The surface our binder covers is made of several strands, the loops beside them and a stretch of helix. It belongs to the outer membrane protein assembly factor BamE from Rhizomicrobium, and our sequence may be just one domain of that protein. The binder is a nanobody, numbered straight along its chain rather than by an antibody scheme. Every structure here is computed, and every verdict on binding comes from assessing those modelled interfaces, with nothing measured.

Here is the target: MAVQPPAPLPTPAPARPKRIVKEETKEPERLASVDPKSLIGLQPNAVERLLGSPTNVTRSTPSLVWTYAGQGCSFKVVFYPDIKTESFHALKFSASNGEDNSCIRNILTVKSNGPS

And here is the starting nanobody: DVQLVESGGGLVQAGGSLRLSCAASGFTFNDPLMYWGRQAPGKGREWVSGIDEDTGDTAYASSVKGRFTISRDNAKNTLYLQMNNLKPEDTALYYCVKLVLTISRGGRRLVYRFYWGQGTQVTVSS

Each step makes a replacement or two in the running best and is compared with it.

We begin with D52W, in the binder's CDR2. The starting design has no reliable placement on the target, so we can't say what D52 touches. As for D52W, the binder ends up with weaker predicted binding. It still finds no definite position, which leaves no contacts to explain the result. We keep the starting design.

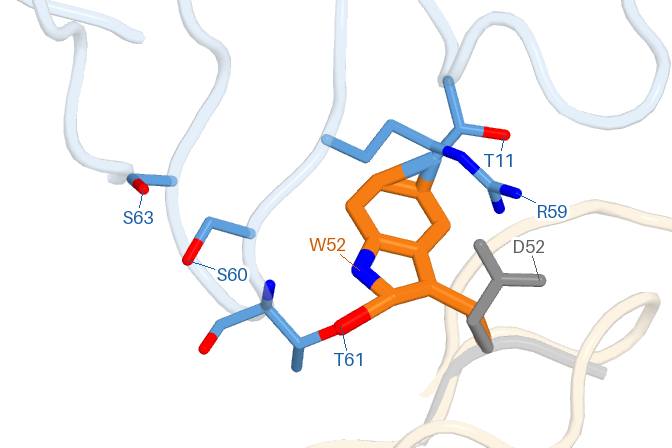
D52W near target R59, S60 and T61, with the old side chain gray, the new one orange and target residues blue, as in the other close-ups. In every panel, a dashed line is a polar contact in that particular model; some don't hold up in repeat predictions, and the text doesn't count them.

Next is F114W, in CDR3, where the old phenylalanine likewise has no contacts we can trust. F114W may render the binder more potent at binding the target, according to the prediction. A well-defined complex appears, with W114 lying against target P81, I83, E86, S87 and F88 and hydrogen bonding to the backbone of E86. Tryptophan offers a broader ring system and a hydrogen bond donor that phenylalanine lacks, and together these probably anchor the binder. We carry it forward.

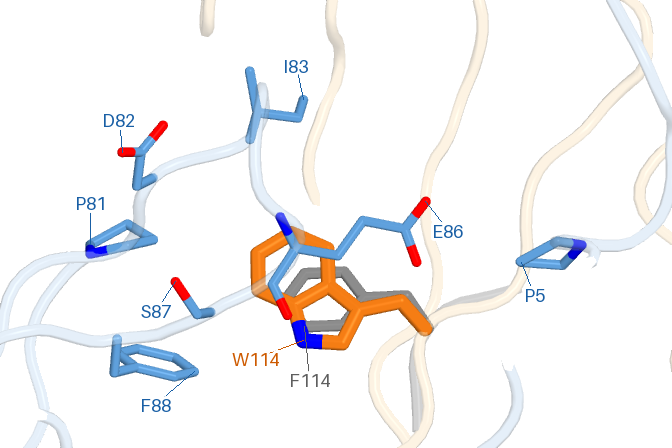
F114W among target P81, I83, E86, S87 and F88.

Now take D52V. In the running best, binder D52 forms a salt bridge with target R59. Once D52V is in place, the binder is predicted to bind far more loosely. The model can no longer place it with confidence. Valine cannot pair with arginine's charge, so losing the bridge is the likely cause, which would also fit tryptophan's poor showing here. D52 stays.

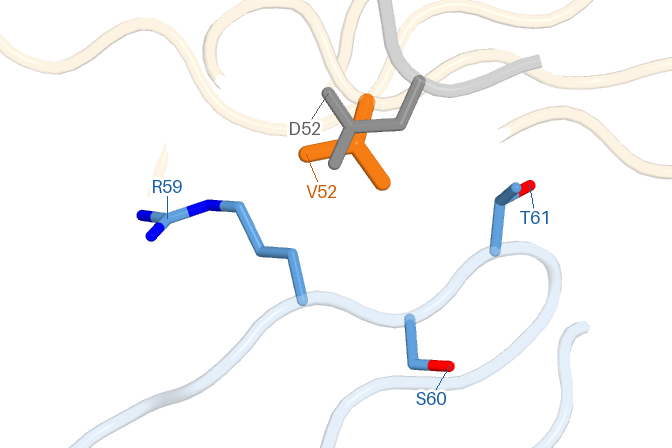
D52V beside target R59, S60 and T61.

Then comes a pair, G50A/Y112H. G50, in CDR2, only grazes target T61, while Y112, in CDR3, rests on target L64. Honestly, the G50A/Y112H mutant looks like a wash in the prediction. The binder shifts: A50 meets target P62, H112 meets target P44, and framework W47 picks up target Y80. Perhaps histidine's flat ring partly stands in for tyrosine's, though we can't separate the two replacements. The running best is unchanged.

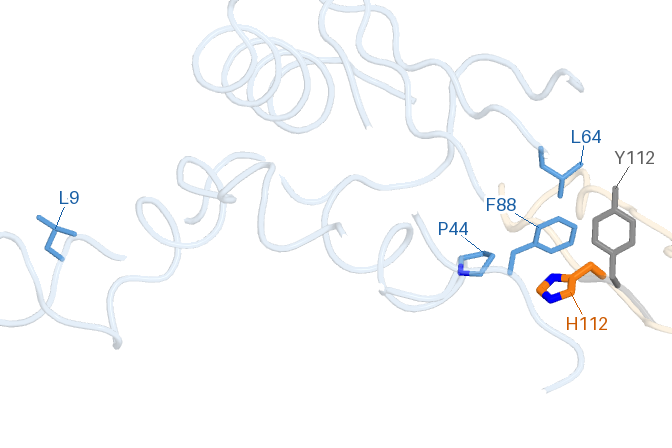
Y112H with target P44, L64 and F88.

Consider L33R/L99Y. L33, in CDR1, leans on target R59, and L99, in CDR3, on target F88. As for L33R/L99Y, the binder ends up binding far worse in the model, and its placement becomes uncertain. An arginine at 33 could repel target R59, and a tyrosine at 99 could crowd target F88. Either or both may be responsible, and we take neither.

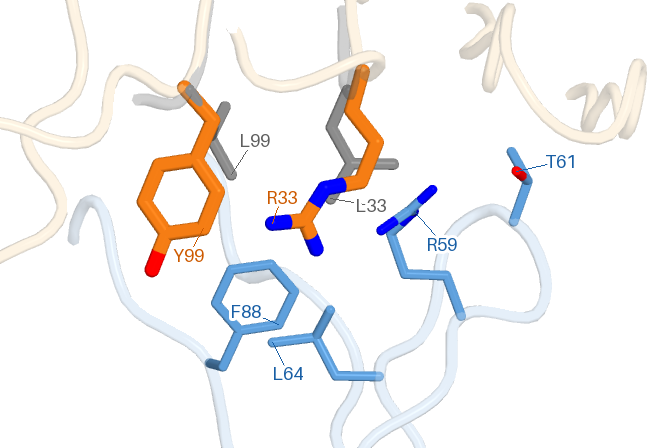
L33R/L99Y with target R59, T61, L64 and F88.

We move to L110R, in CDR3, where the leucine makes no consistent contact with the target. L110R may render the binder more potent than the running best, the calculation says. R110 forms a salt bridge with E48 on the target's helix and lies along target P54 and V57. Arginine seems to suit this spot because its long stem can cover nonpolar surface while its charged tip reaches the acid. We keep it.

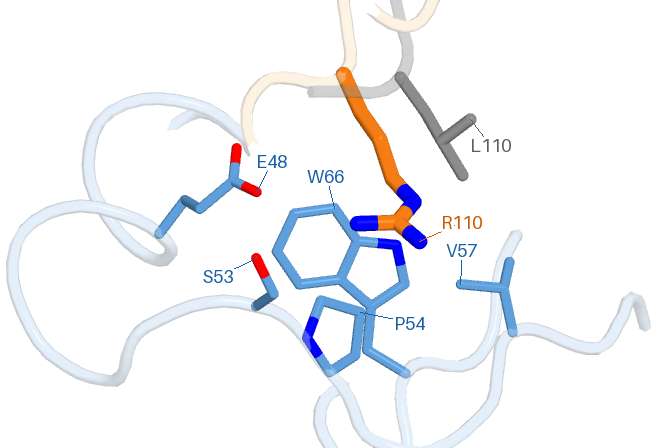
L110R with target E48, P54, V57 and W66.

Now D57E/R110T. Binder D57, in CDR2, sits against target T61 and hydrogen bonds with it, through its own backbone and to the target's. R110 has the contacts we just saw. Once D57E/R110T is in place, the binder is expected to hold the target more loosely. E57 stays on T61 but loses the bond from its own backbone, and T110 touches target E48 without a salt bridge. Both losses plausibly contribute, and we discard the pair.

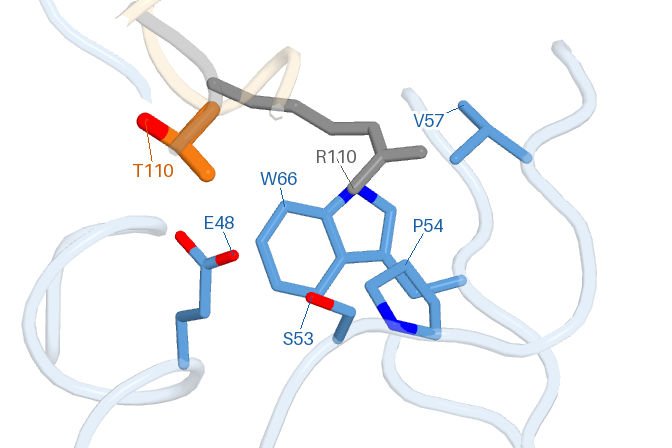
R110T with target E48, P54 and V57.

The next step is Y35W/Y112Q. Y35, in CDR1, hydrogen bonds to the backbone of target P62 and nestles against P62 and P81. Y112 lies on target L64 and F88. Honestly, the Y35W/Y112Q mutant looks like a big step backward for predicted binding. W35 touches target P81 and F88 but gives up P62, and Q112 merely brushes its neighbours. Binder R110 gains contacts with target N45 and W66, which apparently cannot make up for the two tyrosines. Both are retained.

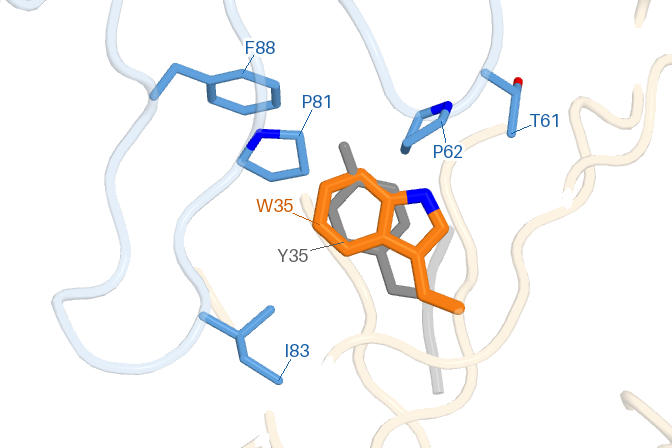
Y35W with target P62, P81 and F88.

Take Y35V/R110T, which replaces the tyrosine on target P62 and P81 and the arginine paired with target E48. As for this pair, the binder ends up with much weaker predicted binding. No dependable complex emerges. Short, branched side chains presumably can't reach either set of partners, though we can't apportion the damage. The running best stands.

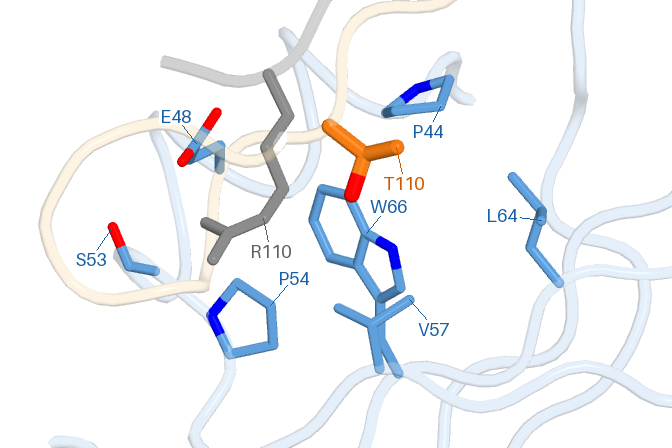
R110T with target E48, P54, V57 and W66.

Now V111I, at a CDR3 position with no lasting target contact. V111I may leave the binder about as potent as the running best, going by the model. The isoleucine finds no steady partner either, so its extra carbon probably has nothing to do. We stay with valine.

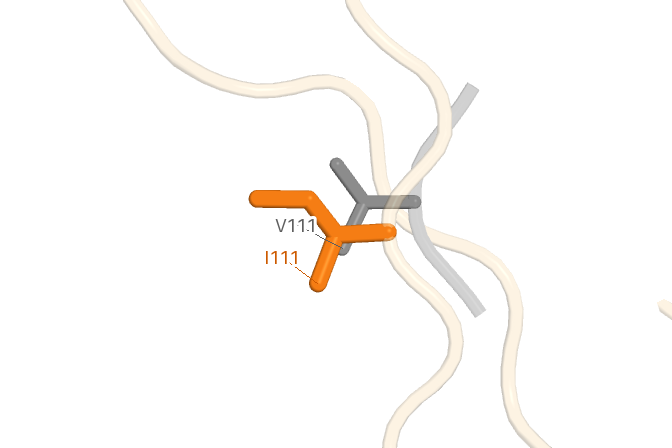
V111I, with no target residue near enough to be drawn.

Next, Y112R, replacing the ring that rests on target L64 and F88. Once Y112R is in place, the binder is predicted to bind much more loosely, and it loses its defined position on the target. This replacement comes alone, so we can assign the effect to position 112. A flexible, charged side chain seems a poor match for that nonpolar patch. Tyrosine stays.

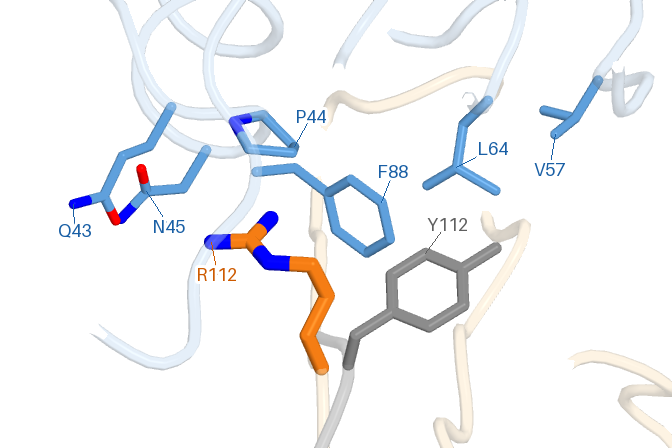
Y112R with target P44, V57, L64 and F88.

We turn to L99V/R113D, both in CDR3. L99 contacts target F88, while R113 has no regular partner on the target. Honestly, the L99V/R113D mutant looks like an improvement in computed binding. V99 still touches F88, and D113 still has no partner. The gains come elsewhere: binder G107 makes a backbone hydrogen bond to target S53, R110 settles against target W66, and Y112 hydrogen bonds to W66. The loop may be seating itself better, but neither replacement can claim sole credit. Both go forward.

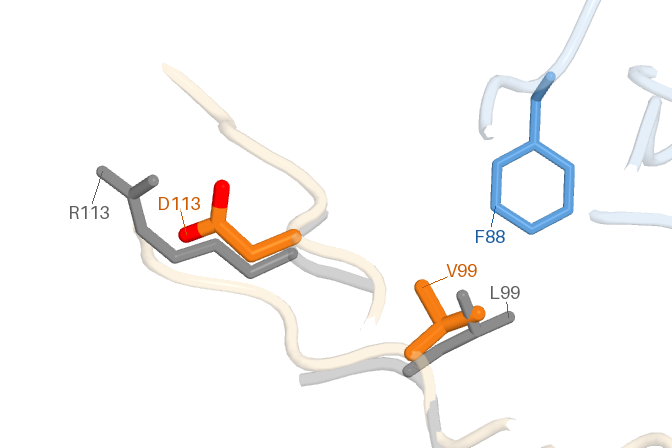
L99V/R113D with target F88.

Then P32Y/R109N. P32, in CDR1, rests against target R59, and R109, in CDR3, just skims target E48. Once more we compare with the running best, and the binder ends up with poorer predicted binding. Y32 hardly reaches R59, and N109 has no stable contact. Backbone hydrogen bonds from binder D57 to target T61 and from R110 to target E48 also disappear. Either replacement might be unsettling its loop, and we drop both.

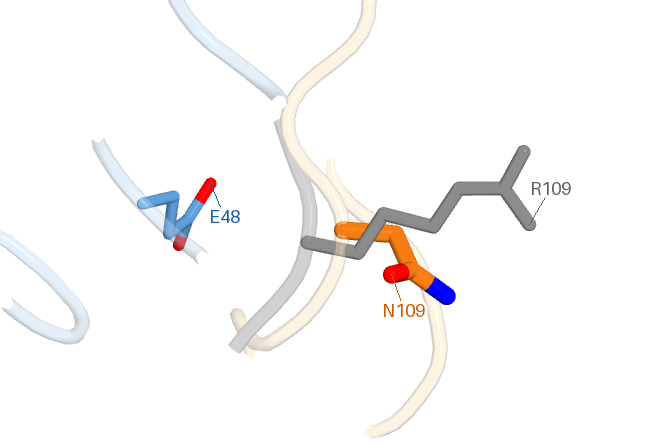
R109N near target E48.

Now Y112K. At this point the tyrosine touches target P44, L64 and F88 and hydrogen bonds to W66. Y112K may render the binder far less potent, the model suggests. K112 makes no sustained contact. A few contacts appear elsewhere, but binder D57, G107 and R110 lose their backbone hydrogen bonds to the target. As with arginine, a charged chain seems unable to do the ring's job, so we keep Y112.

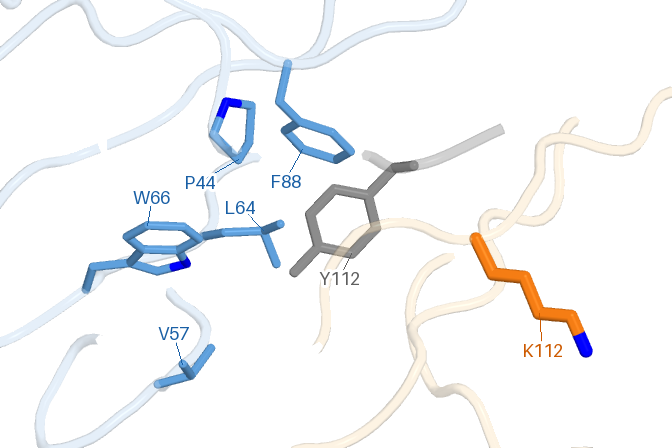
Y112K with target P44, L64, W66 and F88.

Consider P32L, replacing the proline that lies against target R59. Once P32L is in place, the binder is predicted to bind more tightly. L32 keeps that contact, and binder Y112 now rests on target W66 as well. Leucine may fit the arginine's hydrocarbon stem better than rigid proline or bulky tyrosine, though the contacts don't settle the reason. This becomes the running best.

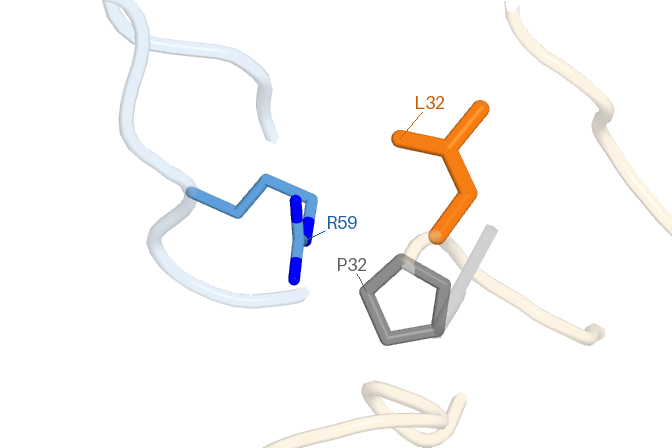
P32L beside target R59.

Next comes D54R/V100T. Binder D54, in CDR2, only lightly touches target R59, and V100, in CDR3, has no steady contact. Honestly, the D54R/V100T mutant looks like an improvement, as modelled. Binder R54 puts a positive charge near target R59, which would normally be unfavourable, and T100 finds no partner. Binder D52 does gain closer contact with R59, but the contacts don't really explain the result or say which replacement matters. We carry both forward.

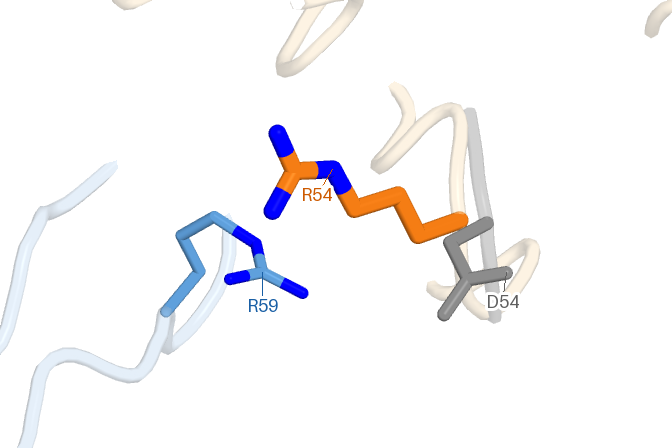
D54R beside target R59.

Now R110W. The arginine holds target E48 by a salt bridge and a backbone hydrogen bond, and lies on P54 and W66. As for R110W, the binder ends up binding worse in the prediction. W110 spreads over target P44, E48, P54, V57 and W66, with hydrogen bonds to N45 and E48. But the E48 salt bridge is gone and the binder shifts, separating binder R45 from target E86, V97 from target I83, and G107 from target S53. Broader local contact apparently costs the fit elsewhere. R110 stays.

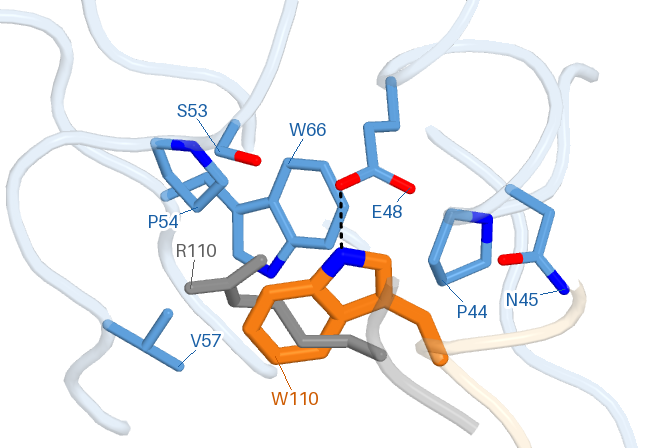
R110W with target P44, N45, E48, P54, V57 and W66.

Take Y112G, where the tyrosine sits among target P44, L64, W66 and F88 and hydrogen bonds to W66. Y112G may render the binder much less potent, by the computed comparison. Glycine holds no contact, the binder moves, and links to target S53, T61 and I83 are lost. No charge is introduced this time, which suggests that the ring itself matters. We reject the replacement.

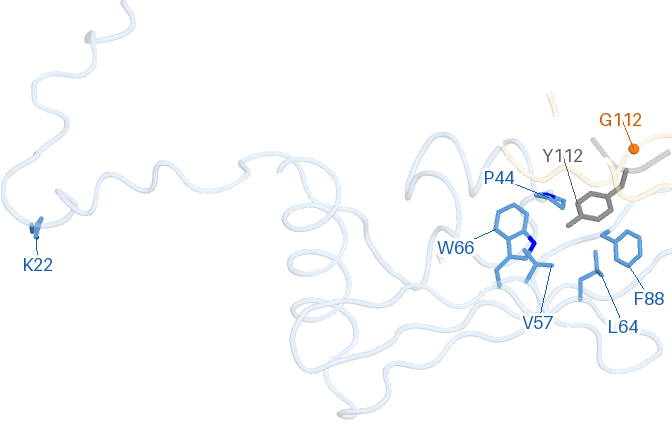
Y112G with target P44, L64, W66 and F88.

So the best design overall carries P32L/D54R/L99V/V100T/L110R/R113D/F114W. It has a confidently modelled interface and is predicted to bind far better than the start.

Here is its sequence: DVQLVESGGGLVQAGGSLRLSCAASGFTFNDLLMYWGRQAPGKGREWVSGIDERTGDTAYASSVKGRFTISRDNAKNTLYLQMNNLKPEDTALYYCVKVTLTISRGGRRRVYDWYWGQGTQVTVSS

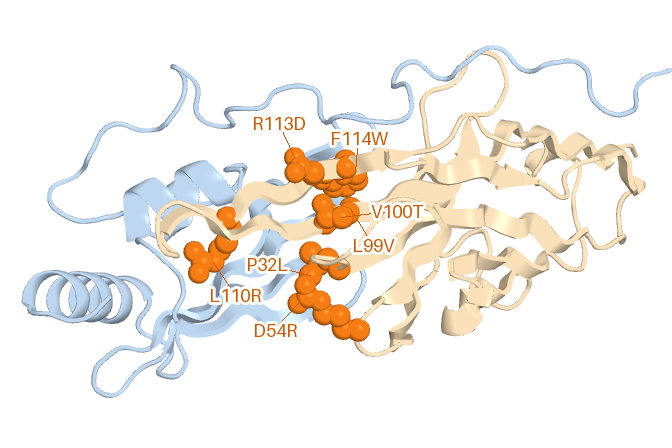
The whole final complex, with the target pale blue, the binder pale orange and side chains that differ from the start as orange spheres.

What does this target want from a binder? The predictions favor two aromatic anchors in CDR3: tryptophan at 114, against the target stretch from P81 to F88, and tyrosine at 112, among target P44, L64, W66 and F88. They favor arginine at 110 to pair with target E48, and aspartate at 52 to pair with target R59, with leucines at 32 and 33 lying against that same arginine.

The models also support keeping binder Y35 on target P62, D57 on target T61, and a modest aliphatic residue at 99 on target F88, though these positions, like 33, were only changed in pairs. The framework contributes too, with binder R45 bridging to target E86, and W47 and Y95 resting on target I83.

The predictions argue against a positive charge or a missing side chain at 112, against nonpolar replacements for D52, and against trading the salt bridge at 110 for bulk. Across these steps, they favor side chains that meet a nearby partner while leaving the rest of the interface in place.